Engineer: A glutamate on the target, an RNA helicase from Bacillales, meets both a histidine and an arginine of a 63-residue minibinder.

Target: MNKLTYYIKTGYDQYQTFMSYYSGNVGIDEMYARQLCTYLVANGRQYELLSNEMQYEEEALIIKELGPNERYMDEVNYRGQGIFVEFRKPSEGGRRLAERHCSDHYSVMRYLLKDVVDVPGFGQMYTTSTEVDEDRGCYVVYVKGLEE

Starting binder: SETGLTLAELLAEFKAYMAEEGPNPDMEALIEEVEEEGIEDIASMTPHQQRRLRYQAKKVGLL

This is the structural model for those sequences.
Amino acid sequence: MNKLTYYIKTGYDQYQTFMSYYSGNVGIDEMYARQLCTYLVANGRQYELLSNEMQYEEEALIIKELGPNERYMDEVNYRGQGIFVEFRKPSEGGRRLAERHCSDHYSVMRYLLKDVVDVPGFGQMYTTSTEVDEDRGCYVVYVKGLEE
Amino acid sequence: SETGLTLAELLAEFKAYMAEEGPNPDMEALIEEVEEEGIEDIASMTPHQQRRLRYQAKKVGLL
């Protein structure tokens, strides 16, 4: 994989190039971590992953624009500070339960791939969805309790 | 909860806002999703829907 591209679906069989990532600028592990995220936050807007596709010499993420992204009251900006994963609970208004500083994107993918994750300080929880947040420079794993 | 309104009441406020101020595609998309999916309370929304809801509530002056 030499290139990963986000395409916004704008209508029936209509697509607009949104963002591209090239090998040499972005590691392959980061490219795959992005493909495990069902949501993208960028430029104050939310996008949902519709399809993950191979198209000739690139891999393509087809996304649907959802709407404006309101900031969390406990928002943290991680840009330039390393690789971070947040664990947030939607049933509590998206409250941040924990965060992990990861040494690499392989470590991030371990969280993004799981149906049940160990949340620091909270134990095992179900994953409900995954997100890459370009605006804050992090990944988010949304979770719920095993008895919810 | 933050507004003191139910989800149904918030959606009604958004529809009233658009009746006075004109169409809003982001507001319409959220309303359509909530109604199509049969979502009845805020806690059952996805985190992404919750953030869109909060944004629109601020826009109409309810937050």

What surrounds that glutamate?

Analyst: Every structure here is computed, and every verdict on binding comes from a predicted interface score, not a measurement. The glutamate is target E131, which meets H48 and R51 on the binder's third helix. That helix also lies against target Y39, Q46, L66 through E70, Y72, P90 and Y142, while binder D26 reaches target R45 from the second helix.

Engineer: What does swapping Q to F at position 56 of the binder do?

Analyst: Predicted affinity rises, making this the running best. On the third helix, glutamine only grazes target P68, whereas phenylalanine rests against it. An aromatic face probably suits the nonpolar proline ring.

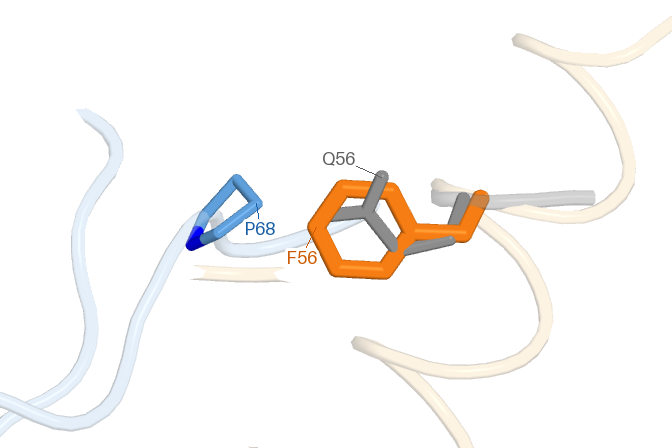
Q to F at position 56 beside target P68, with the old side chain gray, the new orange and the target blue. Here and below, any dashes link polar atoms that lie close in one sampled model; the text goes by what most predictions agree on, which may be fewer bonds.

Engineer: And D to G at position 26 with R to L at position 52?

Analyst: Predicted affinity falls sharply, and no reliable placement emerges. Glycine cannot keep the salt bridge to target R45, nor can leucine's side chain hydrogen-bond to the backbone of target L66. Either loss could matter.

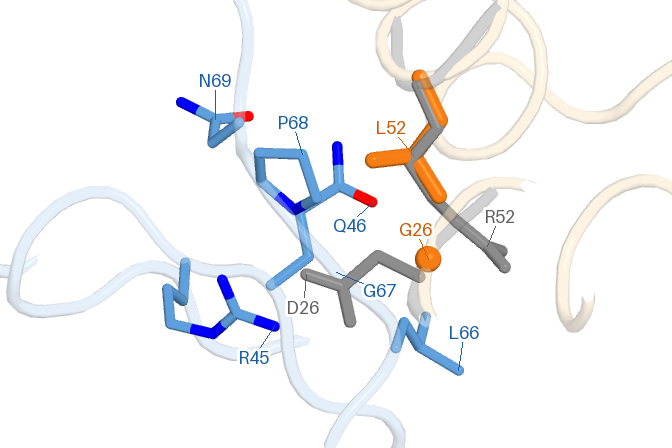
The swaps at positions 26 and 52, overlaid on the earlier pose near target R45 and L66.

Engineer: P to M at position 47, with R to D at position 52?

Analyst: That design is far inferior by the score, its position uncertain. The proline sits against target P90 and Y142, and the arginine against target Q46 and L66. Short, negative aspartate seems a poor substitute, though methionine may contribute.

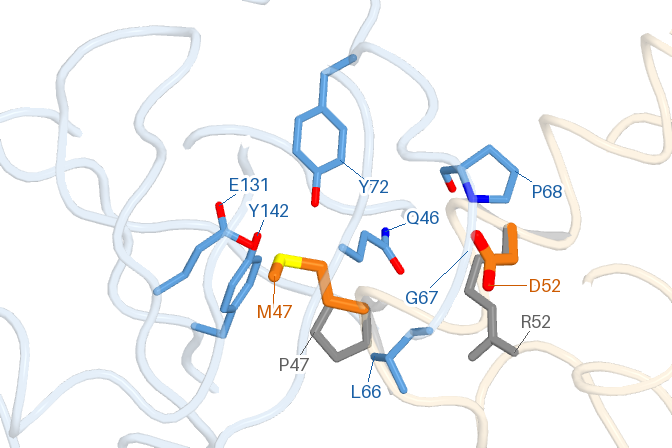
The swaps at positions 47 and 52, overlaid on the earlier pose near target L66 and Y142.

Engineer: How about P to L at position 47 and Y to T at position 55?

Analyst: Predicted affinity falls steeply, with no dependable docking. Threonine removes an aromatic ring from target P68, a plausible cause, but leucine's effect near target P90 cannot be separated.

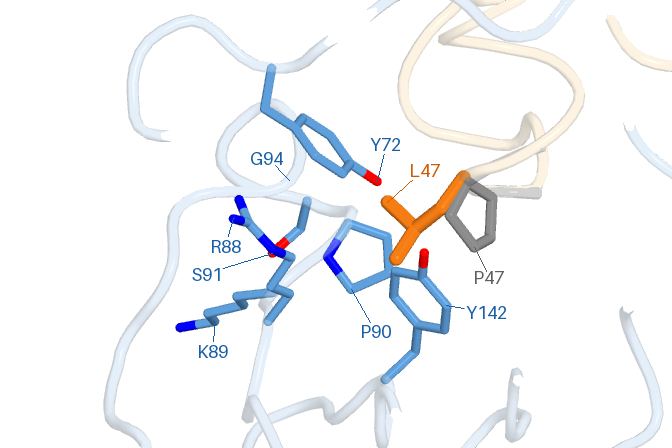
P to L at position 47, overlaid on the earlier pose near target P90 and Y142.

Engineer: D to L at position 26, plus R to I at position 51?

Analyst: By the score it is far inferior, and the binding mode is unresolved. These nonpolar side chains cannot replace the salt bridges to target R45 and E131, or arginine's hydrogen bonds to target N69 and Y142.

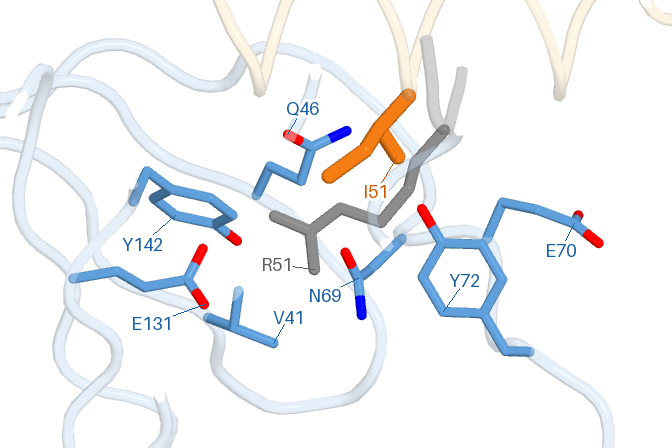
R to I at position 51 among target N69, E131 and Y142.

Engineer: What about D to Q at position 26, T to N at position 46 and Y to L at position 55?

Analyst: A large fall in predicted affinity follows, without a trustworthy complex. The loop threonine hardly reaches target Y39, so losing the charge facing target R45 or the ring on target P68 seems likelier to matter.

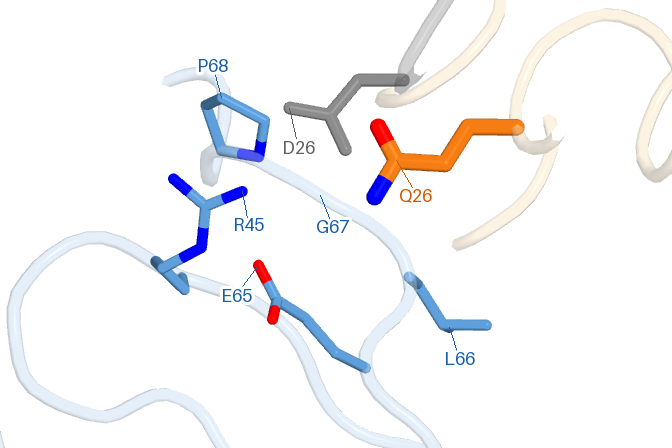
D to Q at position 26 near target R45 and P68.

Engineer: S to D at position 44, with P to I at position 47?

Analyst: This design is superior by the score, and both swaps join the running best. Loop position 44 makes no lasting contact either way, and isoleucine keeps proline's partners, target P90 and Y142. Binder R52 gains a hydrogen bond to target Q46 and contact with target G67 and P68. Neither swap can be credited alone.

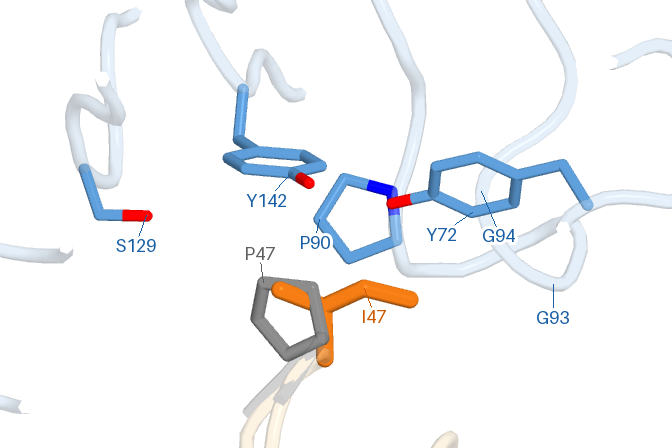
P to I at position 47 beside target P90 and Y142.

Engineer: A to E at position 8, D to E at position 26 and I to P at position 47?

Analyst: Predicted affinity falls. Position 8, on the first helix, stays off the interface, and proline keeps isoleucine's partners. Binder E26 still pairs with target R45 but approaches target E65, suggesting repulsion. Binder R52 also loses its hydrogen bond to target Q46.

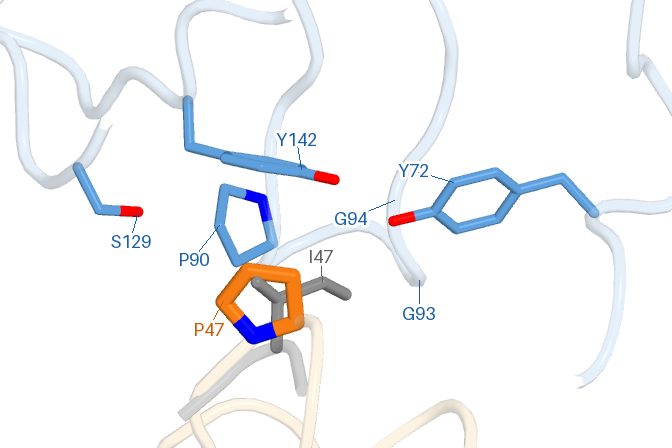
I to P at position 47 beside target P90 and Y142.

Engineer: What of H to F at position 48, R to Y at position 51 and Y to W at position 55?

Analyst: It scores far below the running best and cannot be placed with confidence. Both side chains that bond to target E131 are gone, and the added bulk may fit poorly.

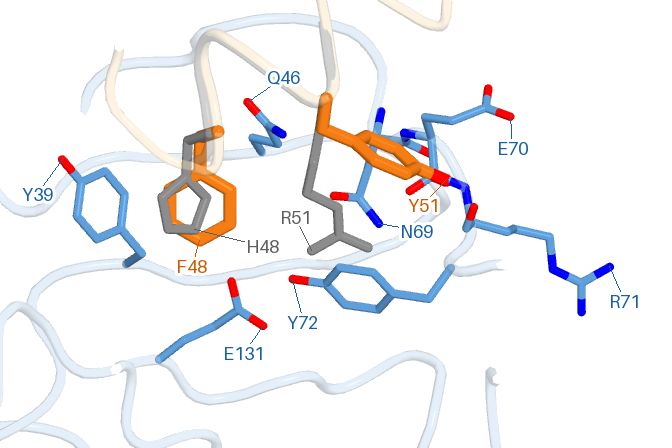
The swaps at positions 48 and 51, overlaid on the earlier pose near target Y39 and E131.

Engineer: R to E at position 52 and K to E at position 58?

Analyst: Predicted affinity falls heavily, leaving the arrangement uncertain. The arginine hydrogen-bonds to target Q46 and the L66 backbone, and the lysine pairs with target E70. Glutamates probably forfeit those bonds and repel that acid.

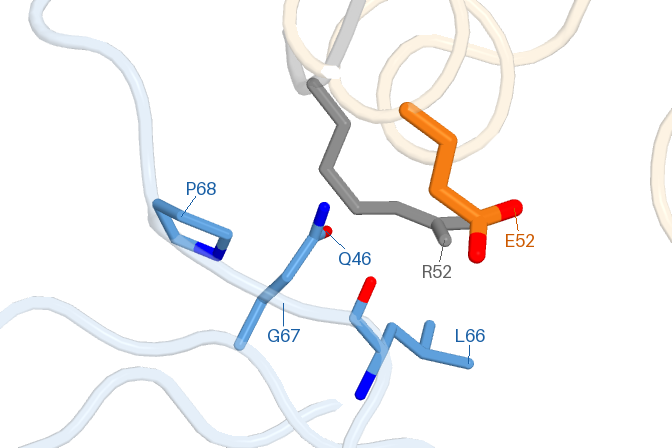
R to E at position 52 near target Q46 and L66.

Engineer: And R to M at position 51, F to V at position 56 and K to Q at position 58?

Analyst: The result is far inferior by the score, with no convincing placement. It removes the charges facing target E131 and E70 and a ring on target P68, any of which might explain it.

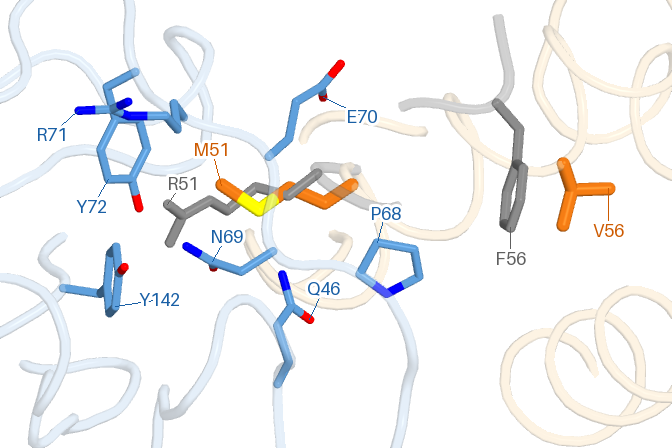
The swaps at positions 51 and 56 near target P68, N69 and Y72.

Engineer: E to N at position 33, R to A at position 51 and F to Y at position 56?

Analyst: Predicted affinity falls a long way, and the docking is unreliable. Binder E33, on the second helix, only skims target L66, and tyrosine retains a ring. Losing arginine's bonds to target N69, E70, Y72 and E131 is the likeliest cause.

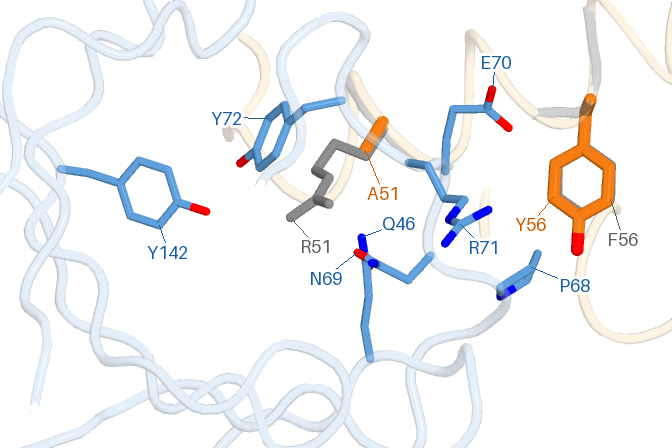
The swaps at positions 51 and 56, overlaid on the earlier pose near target P68 and Y72.

Engineer: What about Y to R at position 55?

Analyst: That swap alone is far inferior by the score and leaves no clear binding mode. Tyrosine lies on target P68, and a flexible, charged chain apparently cannot replace it. The designs with threonine and leucine here fit a preference for the ring.

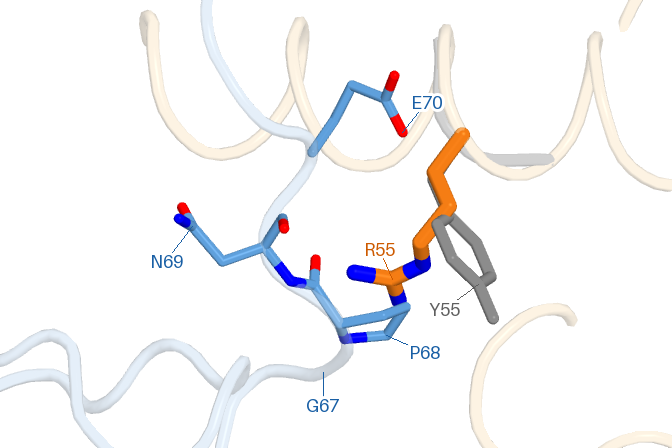
Y to R at position 55, overlaid on the earlier pose near target P68 and E70.

Engineer: E to S at position 33, H to Y at position 48 and R to A at position 52?

Analyst: Predicted affinity falls sharply. Serine makes no stable contact. Tyrosine keeps histidine's packing and adds target L66, but hydrogen-bonds to target S129 instead of E131. Alanine loses arginine's hold on target Q46 and L66 through P68, plausibly the main cost.

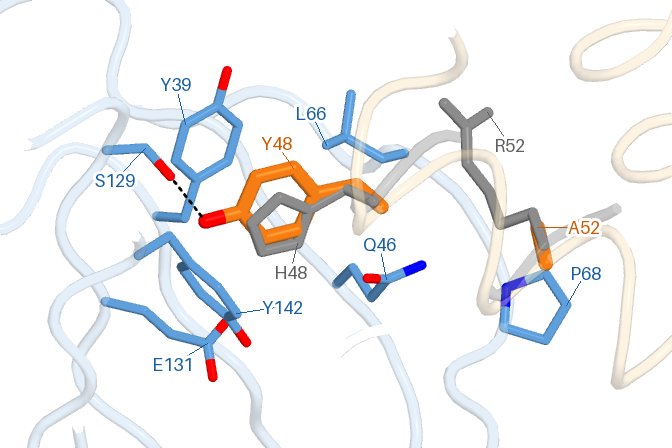
The swaps at positions 48 and 52 near target Q46, L66 and S129.

Engineer: I to P at position 47, H to P at position 48 and R to V at position 54?

Analyst: Predicted affinity rises, and all three enter the running best. Positions 47 and 54 keep their partners, with valine against target E70. Binder P48 gives up target E131 and Y142, keeps Y39 and Q46, and adds L66. Binder A43 now touches target S91, and binder R51 hydrogen-bonds to target Q46 in place of binder R52. Prolines may suit the start of this helix, though no swap is isolated.

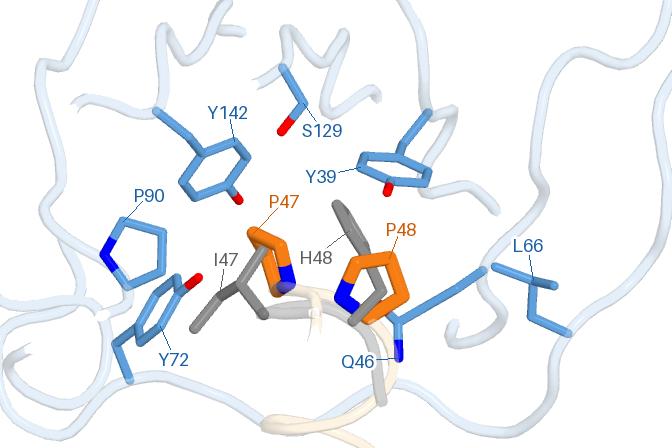
The swaps at positions 47 and 48 near target Y39, Q46 and P90.

Engineer: A to E at position 43, with V to F at position 54?

Analyst: By the score, this is far inferior. The loop glutamate still touches target S91 and phenylalanine still touches target E70, although binder R51 stops packing there. The contacts do not explain so large a fall.

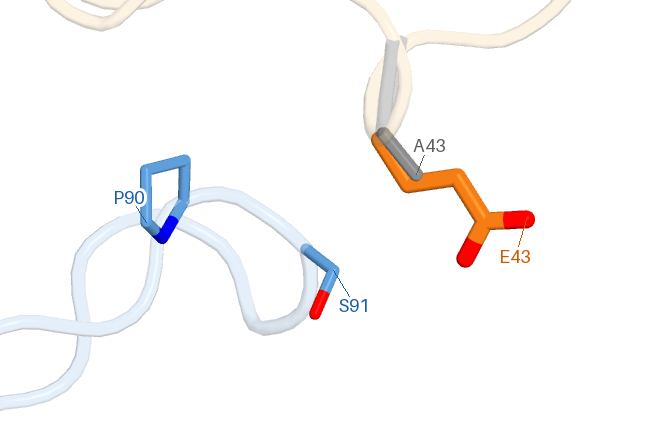
A to E at position 43 beside target P90 and S91.

Engineer: R to M at position 51, R to L at position 52 and F to Y at position 56?

Analyst: Predicted affinity falls greatly, with no credible placement. Tyrosine could still cover target P68, so the cost probably lies in the arginines' lost bonds, including those to target E131 and the L66 backbone.

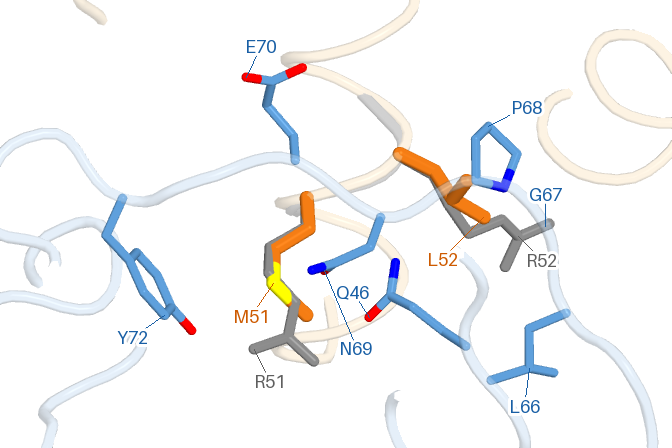
The swaps at positions 51 and 52, overlaid on the earlier pose near target Q46, L66 and Y72.

Engineer: Which design comes out on top?

Analyst: The one carrying D44, P48, V54 and F56, with P47 restored. Its modelled interface is confident, and its predicted affinity is far above the start's.

Best design: SETGLTLAELLAEFKAYMAEEGPNPDMEALIEEVEEEGIEDIADMTPPQQRRLVYFAKKVGLL

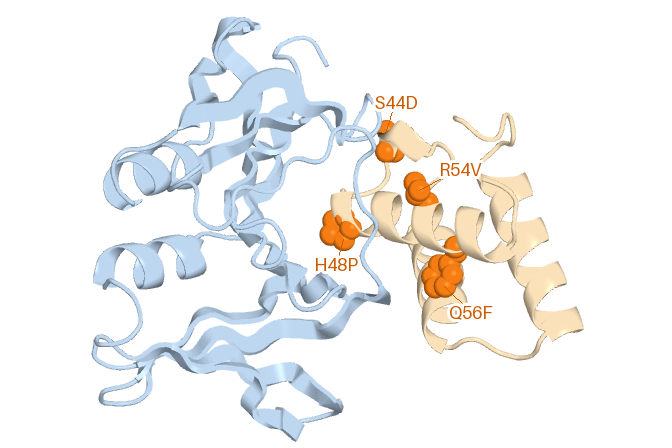
The final complex, with the target pale blue, the binder pale orange and side chains that differ from the start as orange spheres.

Engineer: So what does this target want?

Analyst: The predictions favor a helix with arginine at 51 for target E131 and its polar neighbors, arginine at 52 for the target L66 backbone, and aromatic rings at 55 and 56 against target P68. Only those rings are supported by single swaps. Compact nonpolar residues suit binder positions 47, 48 and 54, flanked by aspartate at 26 for target R45 and lysine at 58 for target E70. The predictions disfavor removing or reversing those charges, losing the ring at 55, and combining glutamate at 43 with phenylalanine at 54.